# Single-residue changes in a minibinder against an Actinoplanes response regulatory domain protein

The binder covers a mixed surface on a response regulatory domain-containing protein from Actinoplanes. The site includes a helix bearing both aliphatic and charged side chains, a neighboring loop and the start of the following helix, and a proline-rich stretch near the end of the chain.

Target sequence: MAVVLVAEDDQDIAVILARLLTRAGHTVRHQPDGLAAFEQALADPTDVLLTDLGMPRMDGLELTRAVRRHPDLRDLPIVMLSGHLNPGDRQPIEAGCCAVLLKPCPNDRLRDTVRMLADLGPHSHDGVPGCEALGFAGALPDTPHPAPPYERQRPVVRR

The starting design is a three-helix minibinder of 63 residues: MSEELNREVDEFLEYLDRNFKELSSEVKQVLFELLEKRRQGRLTRELIEQYKEEIIEVIRRDQ

Modelled complex:
């Protein structure tokens, strides 16, 4: 069980993510932008930060950099959800993300990544790109999420 | 466009009706959220995919 802070500007997406993570046994807090998420992390203990890239006022890269610069937060595990970066883009890793998940992201992959980071806990990113503790140094996922199996059985009734 | 999104939701509803005899109250609650967002005109592609994935996950957990 971990406290997961979700930085997501779409309230409807945030509710769905919160249900996913709550069903996995986590406590979830949500903030609608990077600045609010940063302030929340300073105010209350957070075990994992799950951030979207695109947010108003402070985006996910800016949030990640701010967390890594702050002495009380610098070791916080961070996973970023992104739909706007090409495979091989190193910006999230260079900003200090422990993991990057490309949208659309399967729920099991998101859940498992959050669990792994929560189990690992705070760990150092001493100026190196990527997260050496997870062995995910400098790598982004190469492939988008494959379609769920149920879509292969979708009704073909179209008019 | 919104008509394509509405058609996708309708196809998903037909899939659920055809493949599952009874849906749990938890599934129905998430489904009602999806349908309410459609009524409000607030659906996006990303939101539909997230709802579909959640609904199927809960159905399979219930089995």
């Amino acid at each position: 069980m971990a406290v997961v802070l979700v930085a997501e500007d779409d309230q409807d997406i945030a509710v769905i993510l919160a249900r996913l993570l709550t069903r996995a046994g986590h406590t979830v807090r949500h903030q609608p932008d990077g600045l609010a998420a940063f302030e929340q992390a300073l105010a209350d203990p957070t075990d994992v930060l799950l951030t979207d890239l695109g947010m108003p006022r402070m985006d996910g890269l800016e949030l990640t950099r701010a967390v890594r610069r702050h002495p009380d937060l610098r070791d916080l595990p961070i996973v970023m959800l992104s739909g706007h970066l090409n495979p091989g883009d190193r910006q999230p890793i260079e900003a200090g993300c422990c993991a990057v998940l490309l949208k659309p992201c399967p729920n099991d992959r998101l859940r498992d990544t959050v669990r792994m980071l929560a189990d690992l806990g705070p760990h150092s990113h001493d100026g190196v790109p990527g997260c050496e503790a997870l062995g995910f140094a400098g790598a982004l996922p190469d492939t988008p999420h494959p379609a769920p199996p149920y879509e292969r059985q979708r009704p073909v009734v179209r008019r | 466009m919104s008509e394509e999104l509405n058609r996708e939701v309708d196809e998903f509803l037909e899939y659920l009706d055809r493949n599952f005899k009874e849906l749990s109250s938890e599934v129905k609650q998430v489904l009602f959220e999806l349908l309410e967002k459609r009524r409000q005109g607030r659906l996006t592609r990303e939101l539909i995919e997230q709802y579909k994935e959640e609904i199927i996950e809960v159905i399979r957990r219930d089995q």

All structures and binding effects described here come from computation, and none has been measured. Each variant makes one change to the reference, which is the best design up to that point.

## 1. L47F

With L47F, predicted binding drops sharply. Leu47, on binder helix 3, rests against target Asp12 and Ile13, whereas the variant has no reliably modelled bound position. The larger, rigid ring probably does not fit this space. Leu47 is retained.

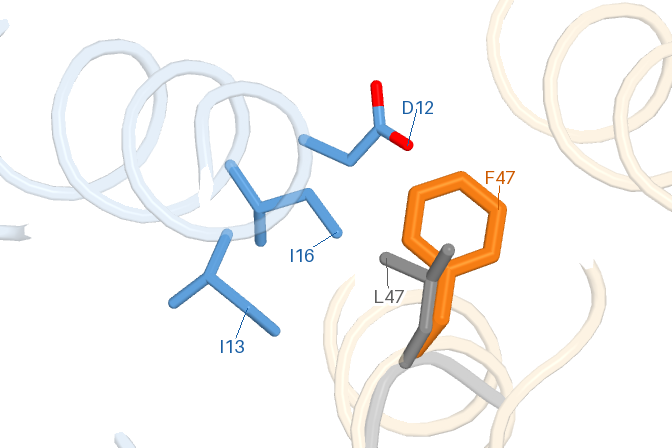
L47F overlaid on the reference pose, with the old side chain in gray, the new one in orange, and target Asp12, Ile13 and Ile16 in blue. The close-ups each come from a single predicted structure, whose polar contacts are dashed; the description keeps to bonds found in a majority of the models.

## 2. E26A

Against the reference, E26A is predicted to be weaker. Glu26, on binder helix 2, forms a salt bridge with target Arg23. Alanine cannot pair with arginine, which may explain why the variant's placement becomes uncertain. The change is dropped.

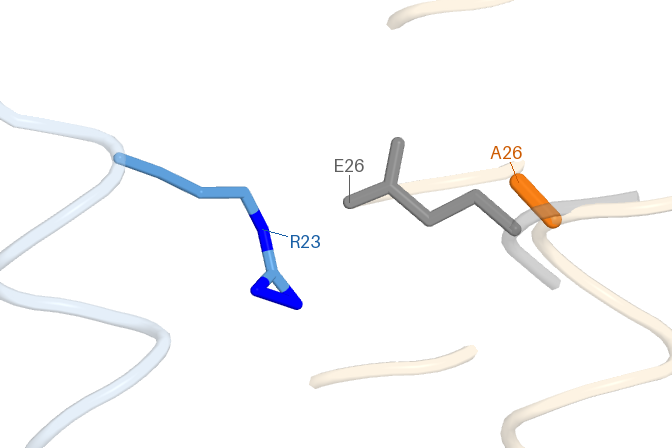
E26A beside target Arg23.

## 3. E26Y

In the modelled complex, E26Y binds less favorably than the reference. Tyrosine offers bulk and a hydroxyl but no negative charge for target Arg23, and no dependable pose emerges. Since small and large replacements both lose ground, charge seems to be what matters, and the binder keeps Glu26.

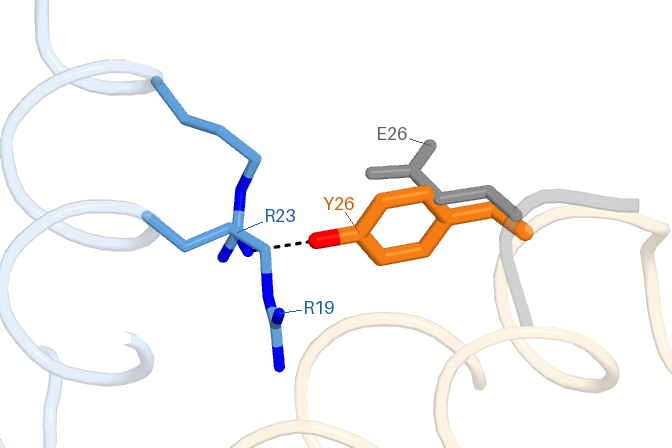
E26Y with target Arg19 and Arg23.

## 4. E53N

With E53N, computed binding holds about steady. Glu53, on binder helix 3, lies against target Asn107 and hydrogen-bonds to its backbone. The shorter asparagine only grazes target Cys105, Asn107 and Tyr150, suggesting that the hydrogen bond brings little net benefit. The reference is unchanged.

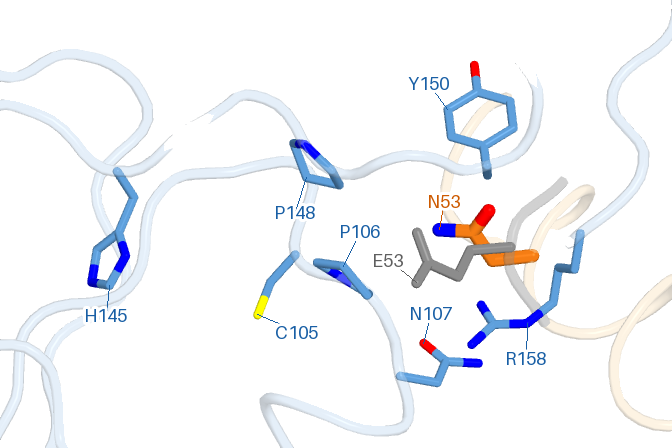
E53N among target residues including Cys105, Asn107 and Tyr150.

## 5. Y51I

Y51I is predicted to be far weaker than the reference. Tyr51, on binder helix 3, sits against target Ile16, and the variant cannot be placed with confidence. Isoleucine is hydrophobic but shorter and branched, so the reach or flat face of the ring may be needed. Tyr51 stays.

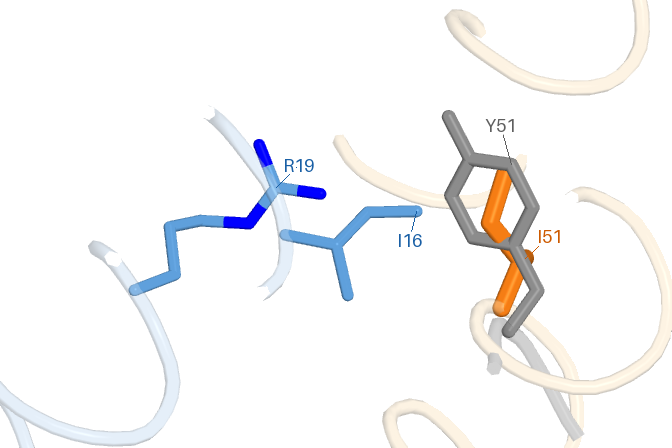
Y51I near target Ile16 and Arg19.

## 6. V30E

Modelled with the target, V30E binds much less favorably than the reference. Val30, on binder helix 2, only brushes target Arg19 and Arg23. Glutamate might seem a natural partner for them, yet the variant has no well-defined pose. The contacts do not explain this, although crowding of negative charge between binder Glu26 and Glu33 is one possibility. Val30 is kept.

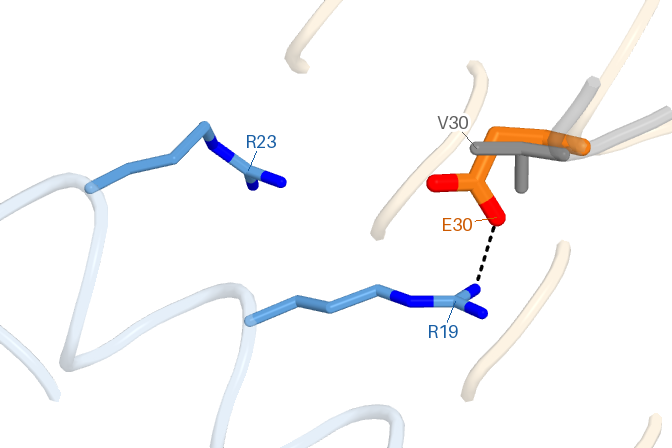
V30E with target Arg19 and Arg23.

## 7. E14V

With E14V, predicted binding stays about level. Neither glutamate nor valine at this position on binder helix 1 makes a lasting contact with the target, consistent with a neutral result even though the pose shifts. The starting design remains the reference.

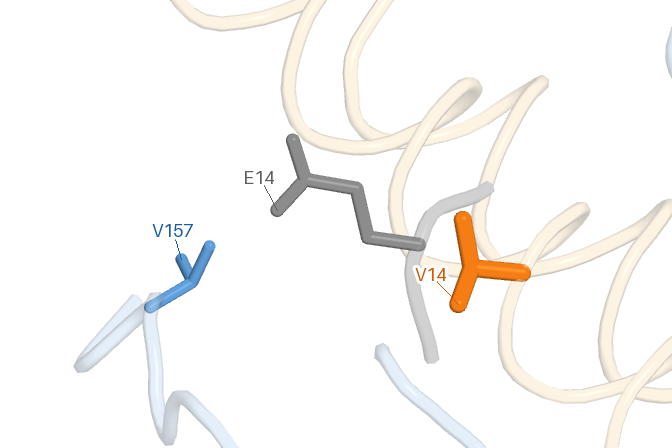
E14V shown with target Val157.

## 8. K52Q

Compared with the reference, K52Q is predicted to be stronger. Lys52, on binder helix 3, lies against target Tyr150, and glutamine keeps that contact while adding target Pro149. The binder also shifts: its Glu53 meets target Pro149 and forms a salt bridge with target Arg152, and its Arg60 hydrogen-bonds to target Gln153.

Removing a positive charge may let this arginine-bearing stretch of the target settle more closely against the helix. K52Q is carried forward into the new reference.

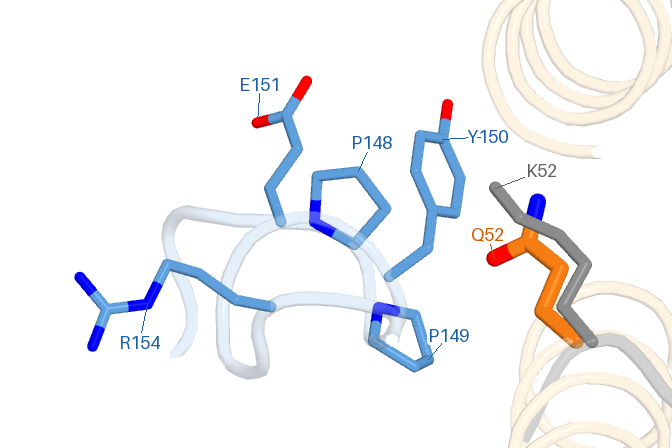
K52Q with target Pro148, Pro149, Tyr150, Glu151 and Arg154.

## 9. I56L

In the computed complex, I56L binds less favorably than the reference. Ile56, on binder helix 3, contacts target Tyr150, while leucine contacts both Pro149 and Tyr150 of the target. The contacts alone do not account for the decline; isoleucine's branching may simply fit the ring better. Ile56 is retained.

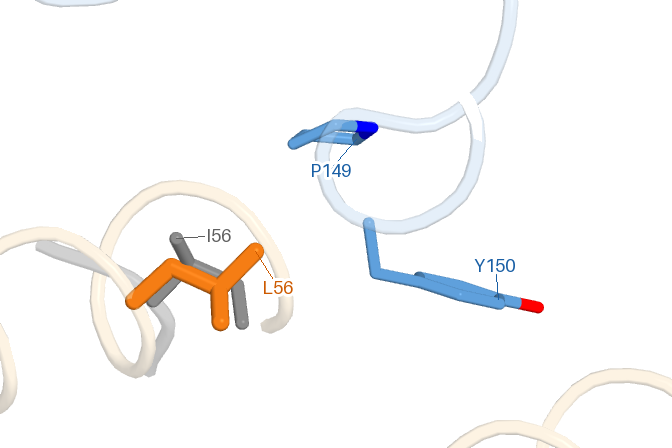
I56L beside target Pro149 and Tyr150.

## 10. E54Y

With E54Y, modelled binding falls steeply. Glu54, on binder helix 3, lies against target Arg19 and Arg23 and forms salt bridges with both. Tyrosine removes the charge and adds bulk, either of which could explain the lack of a reliable pose. The change is discarded.

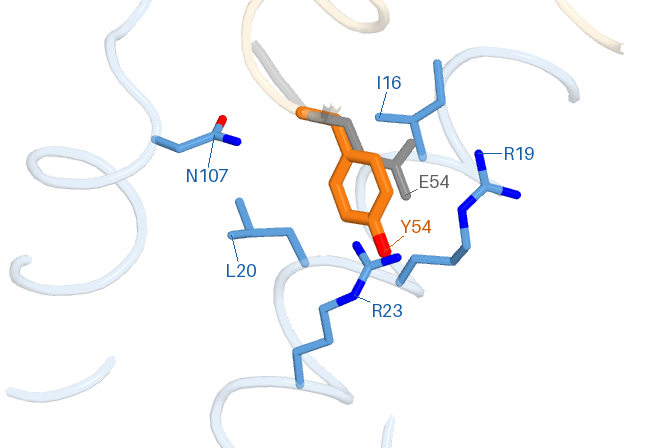
E54Y overlaid on the reference pose, with target Ile16, Arg19, Leu20, Arg23 and Asn107.

## 11. E26G

Relative to the reference, E26G is computed to be weaker. Glycine gives up the salt bridge to target Arg23 and makes no stable contact of its own. Binder Glu54 also stops packing against target Arg19 and Arg23, and binder Arg60 loses its hydrogen bond to target Gln153. As with alanine and tyrosine, the missing charge is the likely cause. The binder keeps Glu26.

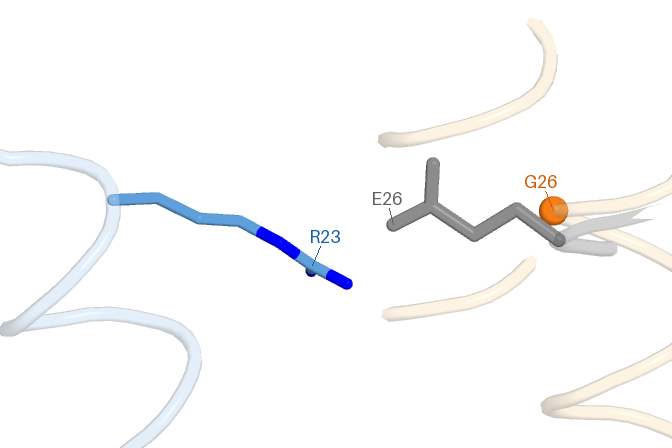
E26G with target Arg23.

## 12. E54A

In the predicted complex, E54A binds far less favorably than the reference. Alanine cannot bridge to target Arg19 and Arg23, and the binder's placement becomes uncertain. Excess bulk cannot be responsible here, which points to the lost glutamate interactions. The reference stands.

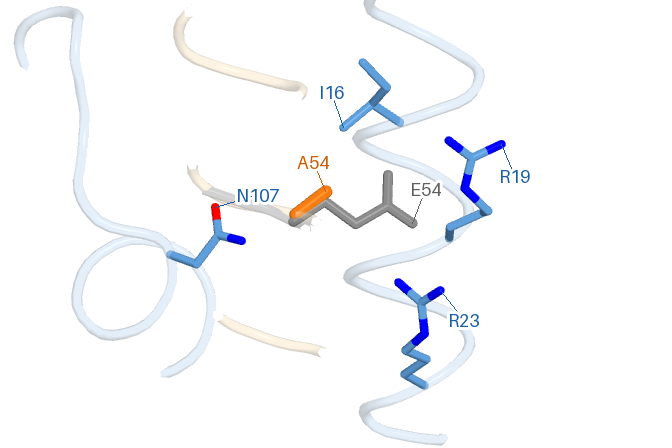
E54A overlaid on the reference pose, with target Ile16, Arg19, Arg23 and Asn107.

## 13. E54D

With E54D, predicted binding drops sharply. Aspartate keeps the charge but is one methylene shorter, and it too yields no trustworthy pose. Pairing with target Arg19 and Arg23 therefore seems to need both the charge and the reach of binder Glu54, which stays.

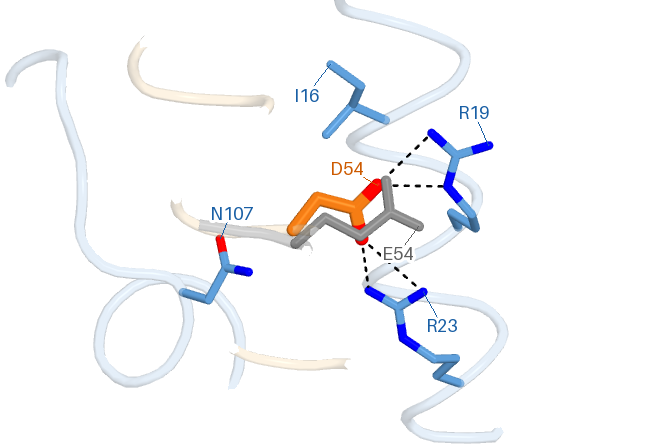
E54D with target Ile16, Arg19, Arg23 and Asn107.

## 14. L47N

L47N is expected to be much weaker than the reference. Asparagine is close to leucine in size but puts a polar amide where the binder meets target Asp12 and Ile13, and no clear pose results. Together with L47F, this suggests a need for a nonpolar side chain of moderate size. The binder retains Leu47.

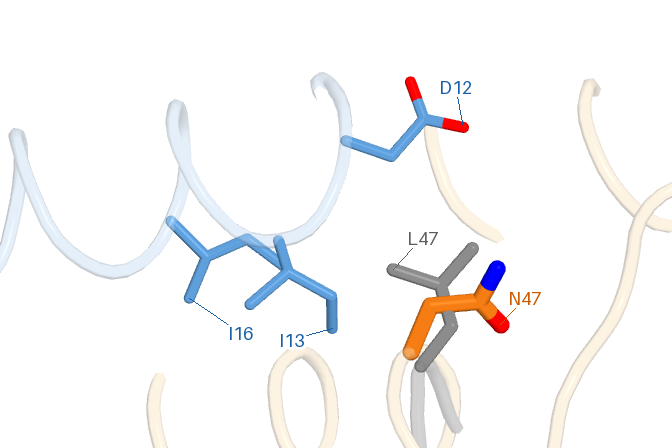
L47N overlaid on the reference pose, with target Asp12, Ile13 and Ile16.

## 15. Y15I

Modelled with the target, Y15I binds far less favorably than the reference. Tyr15, on binder helix 1, rests against target Tyr150 and Pro155, and its replacement leaves the binding position unresolved. Aromatic rings pack well against prolines and other rings, which isoleucine probably cannot match here. Tyr15 is kept.

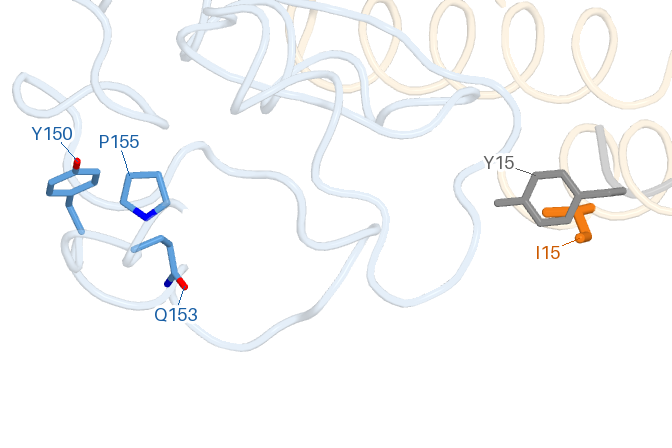
Y15I with target Tyr150, Gln153 and Pro155.

## 16. E57D

With E57D, predicted binding rises. Glu57, on binder helix 3, hydrogen-bonds to target Asn107 and forms a salt bridge with target Arg111. Aspartate preserves the bridge and trades the hydrogen bond for packing against Asn107. Meanwhile, binder Glu54 gains packing on target Ile16 and loses it on target Arg19.

The shorter acid may span this gap with less flexibility to lose on binding. E57D joins K52Q in the reference.

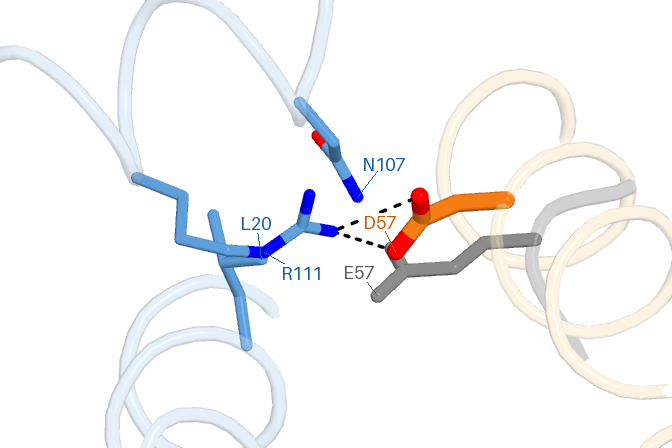
E57D with target Leu20, Asn107 and Arg111.

## 17. R61L

Against the reference, R61L is predicted to be far weaker. Arg61, on binder helix 3, sits near the like charge of target Arg111, while leucine only skims target Arg23. The pose shifts, so that binder Glu54 loses its packing and salt bridge with target Arg23 and binder Ile56 leaves target Tyr150.

Binder Tyr15 gains a hydrogen bond to the backbone of target Pro148, and binder Arg60 gains a salt bridge with target Asp108, but these apparently do not compensate. Removing an apparent repulsion can thus disturb contacts elsewhere. The binder keeps Arg61.

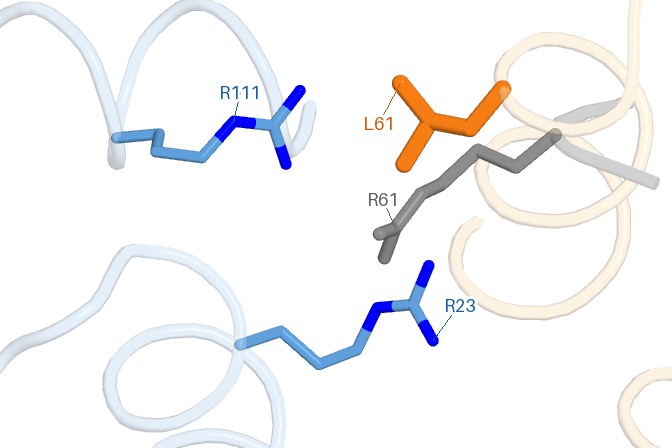
R61L with target Arg23 and Arg111.

## 18. Q50W

In the modelled complex, Q50W binds more favorably than the reference. Gln50, on binder helix 3, lies against target Ile13 and Ile16. Tryptophan keeps these contacts and extends to target Leu17, Leu81, Lys103, Pro104 and Leu110, probably filling a largely hydrophobic pocket that glutamine leaves partly empty.

Packing is lost between binder Leu47 and target Ile13 and between binder Glu53 and target Pro106, while binder Glu46 no longer sits near the like charge of target Glu8. Q50W is carried forward.

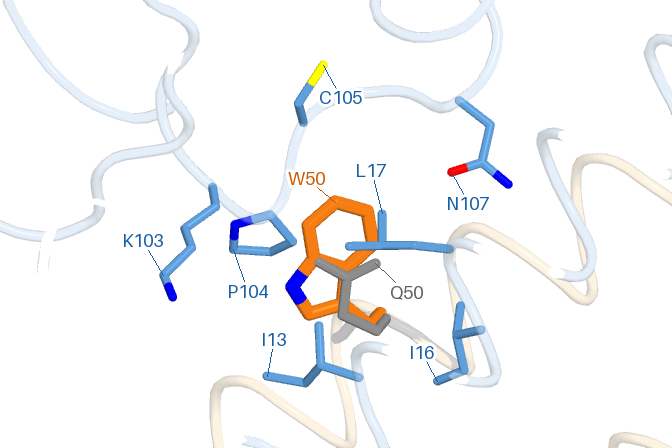
Q50W among target residues including Ile13, Ile16, Leu17, Lys103 and Pro104.

## Final design

The best design combines K52Q, E57D and Q50W. It is predicted to bind far better than the starting design, and its interface is modelled with confidence.

Final sequence: MSEELNREVDEFLEYLDRNFKELSSEVKQVLFELLEKRRQGRLTRELIEWYQEEIIDVIRRDQ

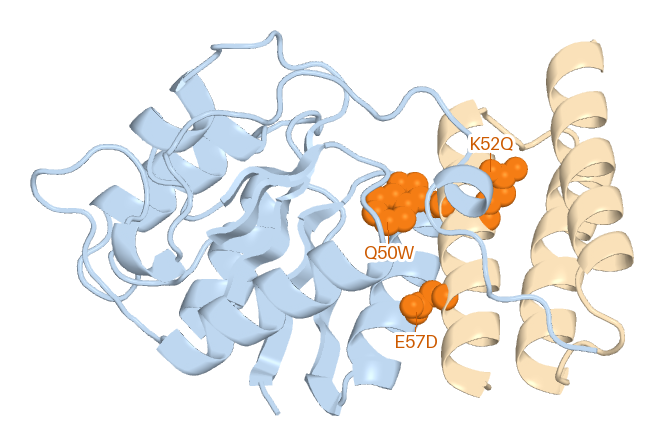
The final complex, with the target in pale blue, the binder in pale orange, and the side chains from Q50W, K52Q and E57D as orange spheres.

## What the target favors

The predictions favor an interface centered on binder helix 3, with a large aromatic, Trp50, in the target's hydrophobic pocket. Beside it, the binder's moderately sized, nonpolar Leu47 and aromatic Tyr51 cover target Asp12 and Ile16. A second patch gathers binder Phe12, Tyr15, Gln52 and Ile56 around target Tyr150, with glutamine preferred over lysine at position 52 and isoleucine over leucine at 56.

They also favor acids of suitable length opposite the target's arginines: binder Glu54 for Arg19 and Arg23, binder Glu26 for Arg23, and the shorter binder Asp57 for Arg111. Binder Glu33, Lys37 and Glu46 pair with target Arg19, Asp12 and Lys103, respectively, although no variant tests them.

Changes to avoid in the binder, according to the predictions, are neutralizing Glu26 or Glu54, shortening Glu54, replacing Tyr15 or Tyr51 with isoleucine, and making position 47 bulky or polar. V30E and R61L are also strongly disfavored, although simple charge matching would recommend both.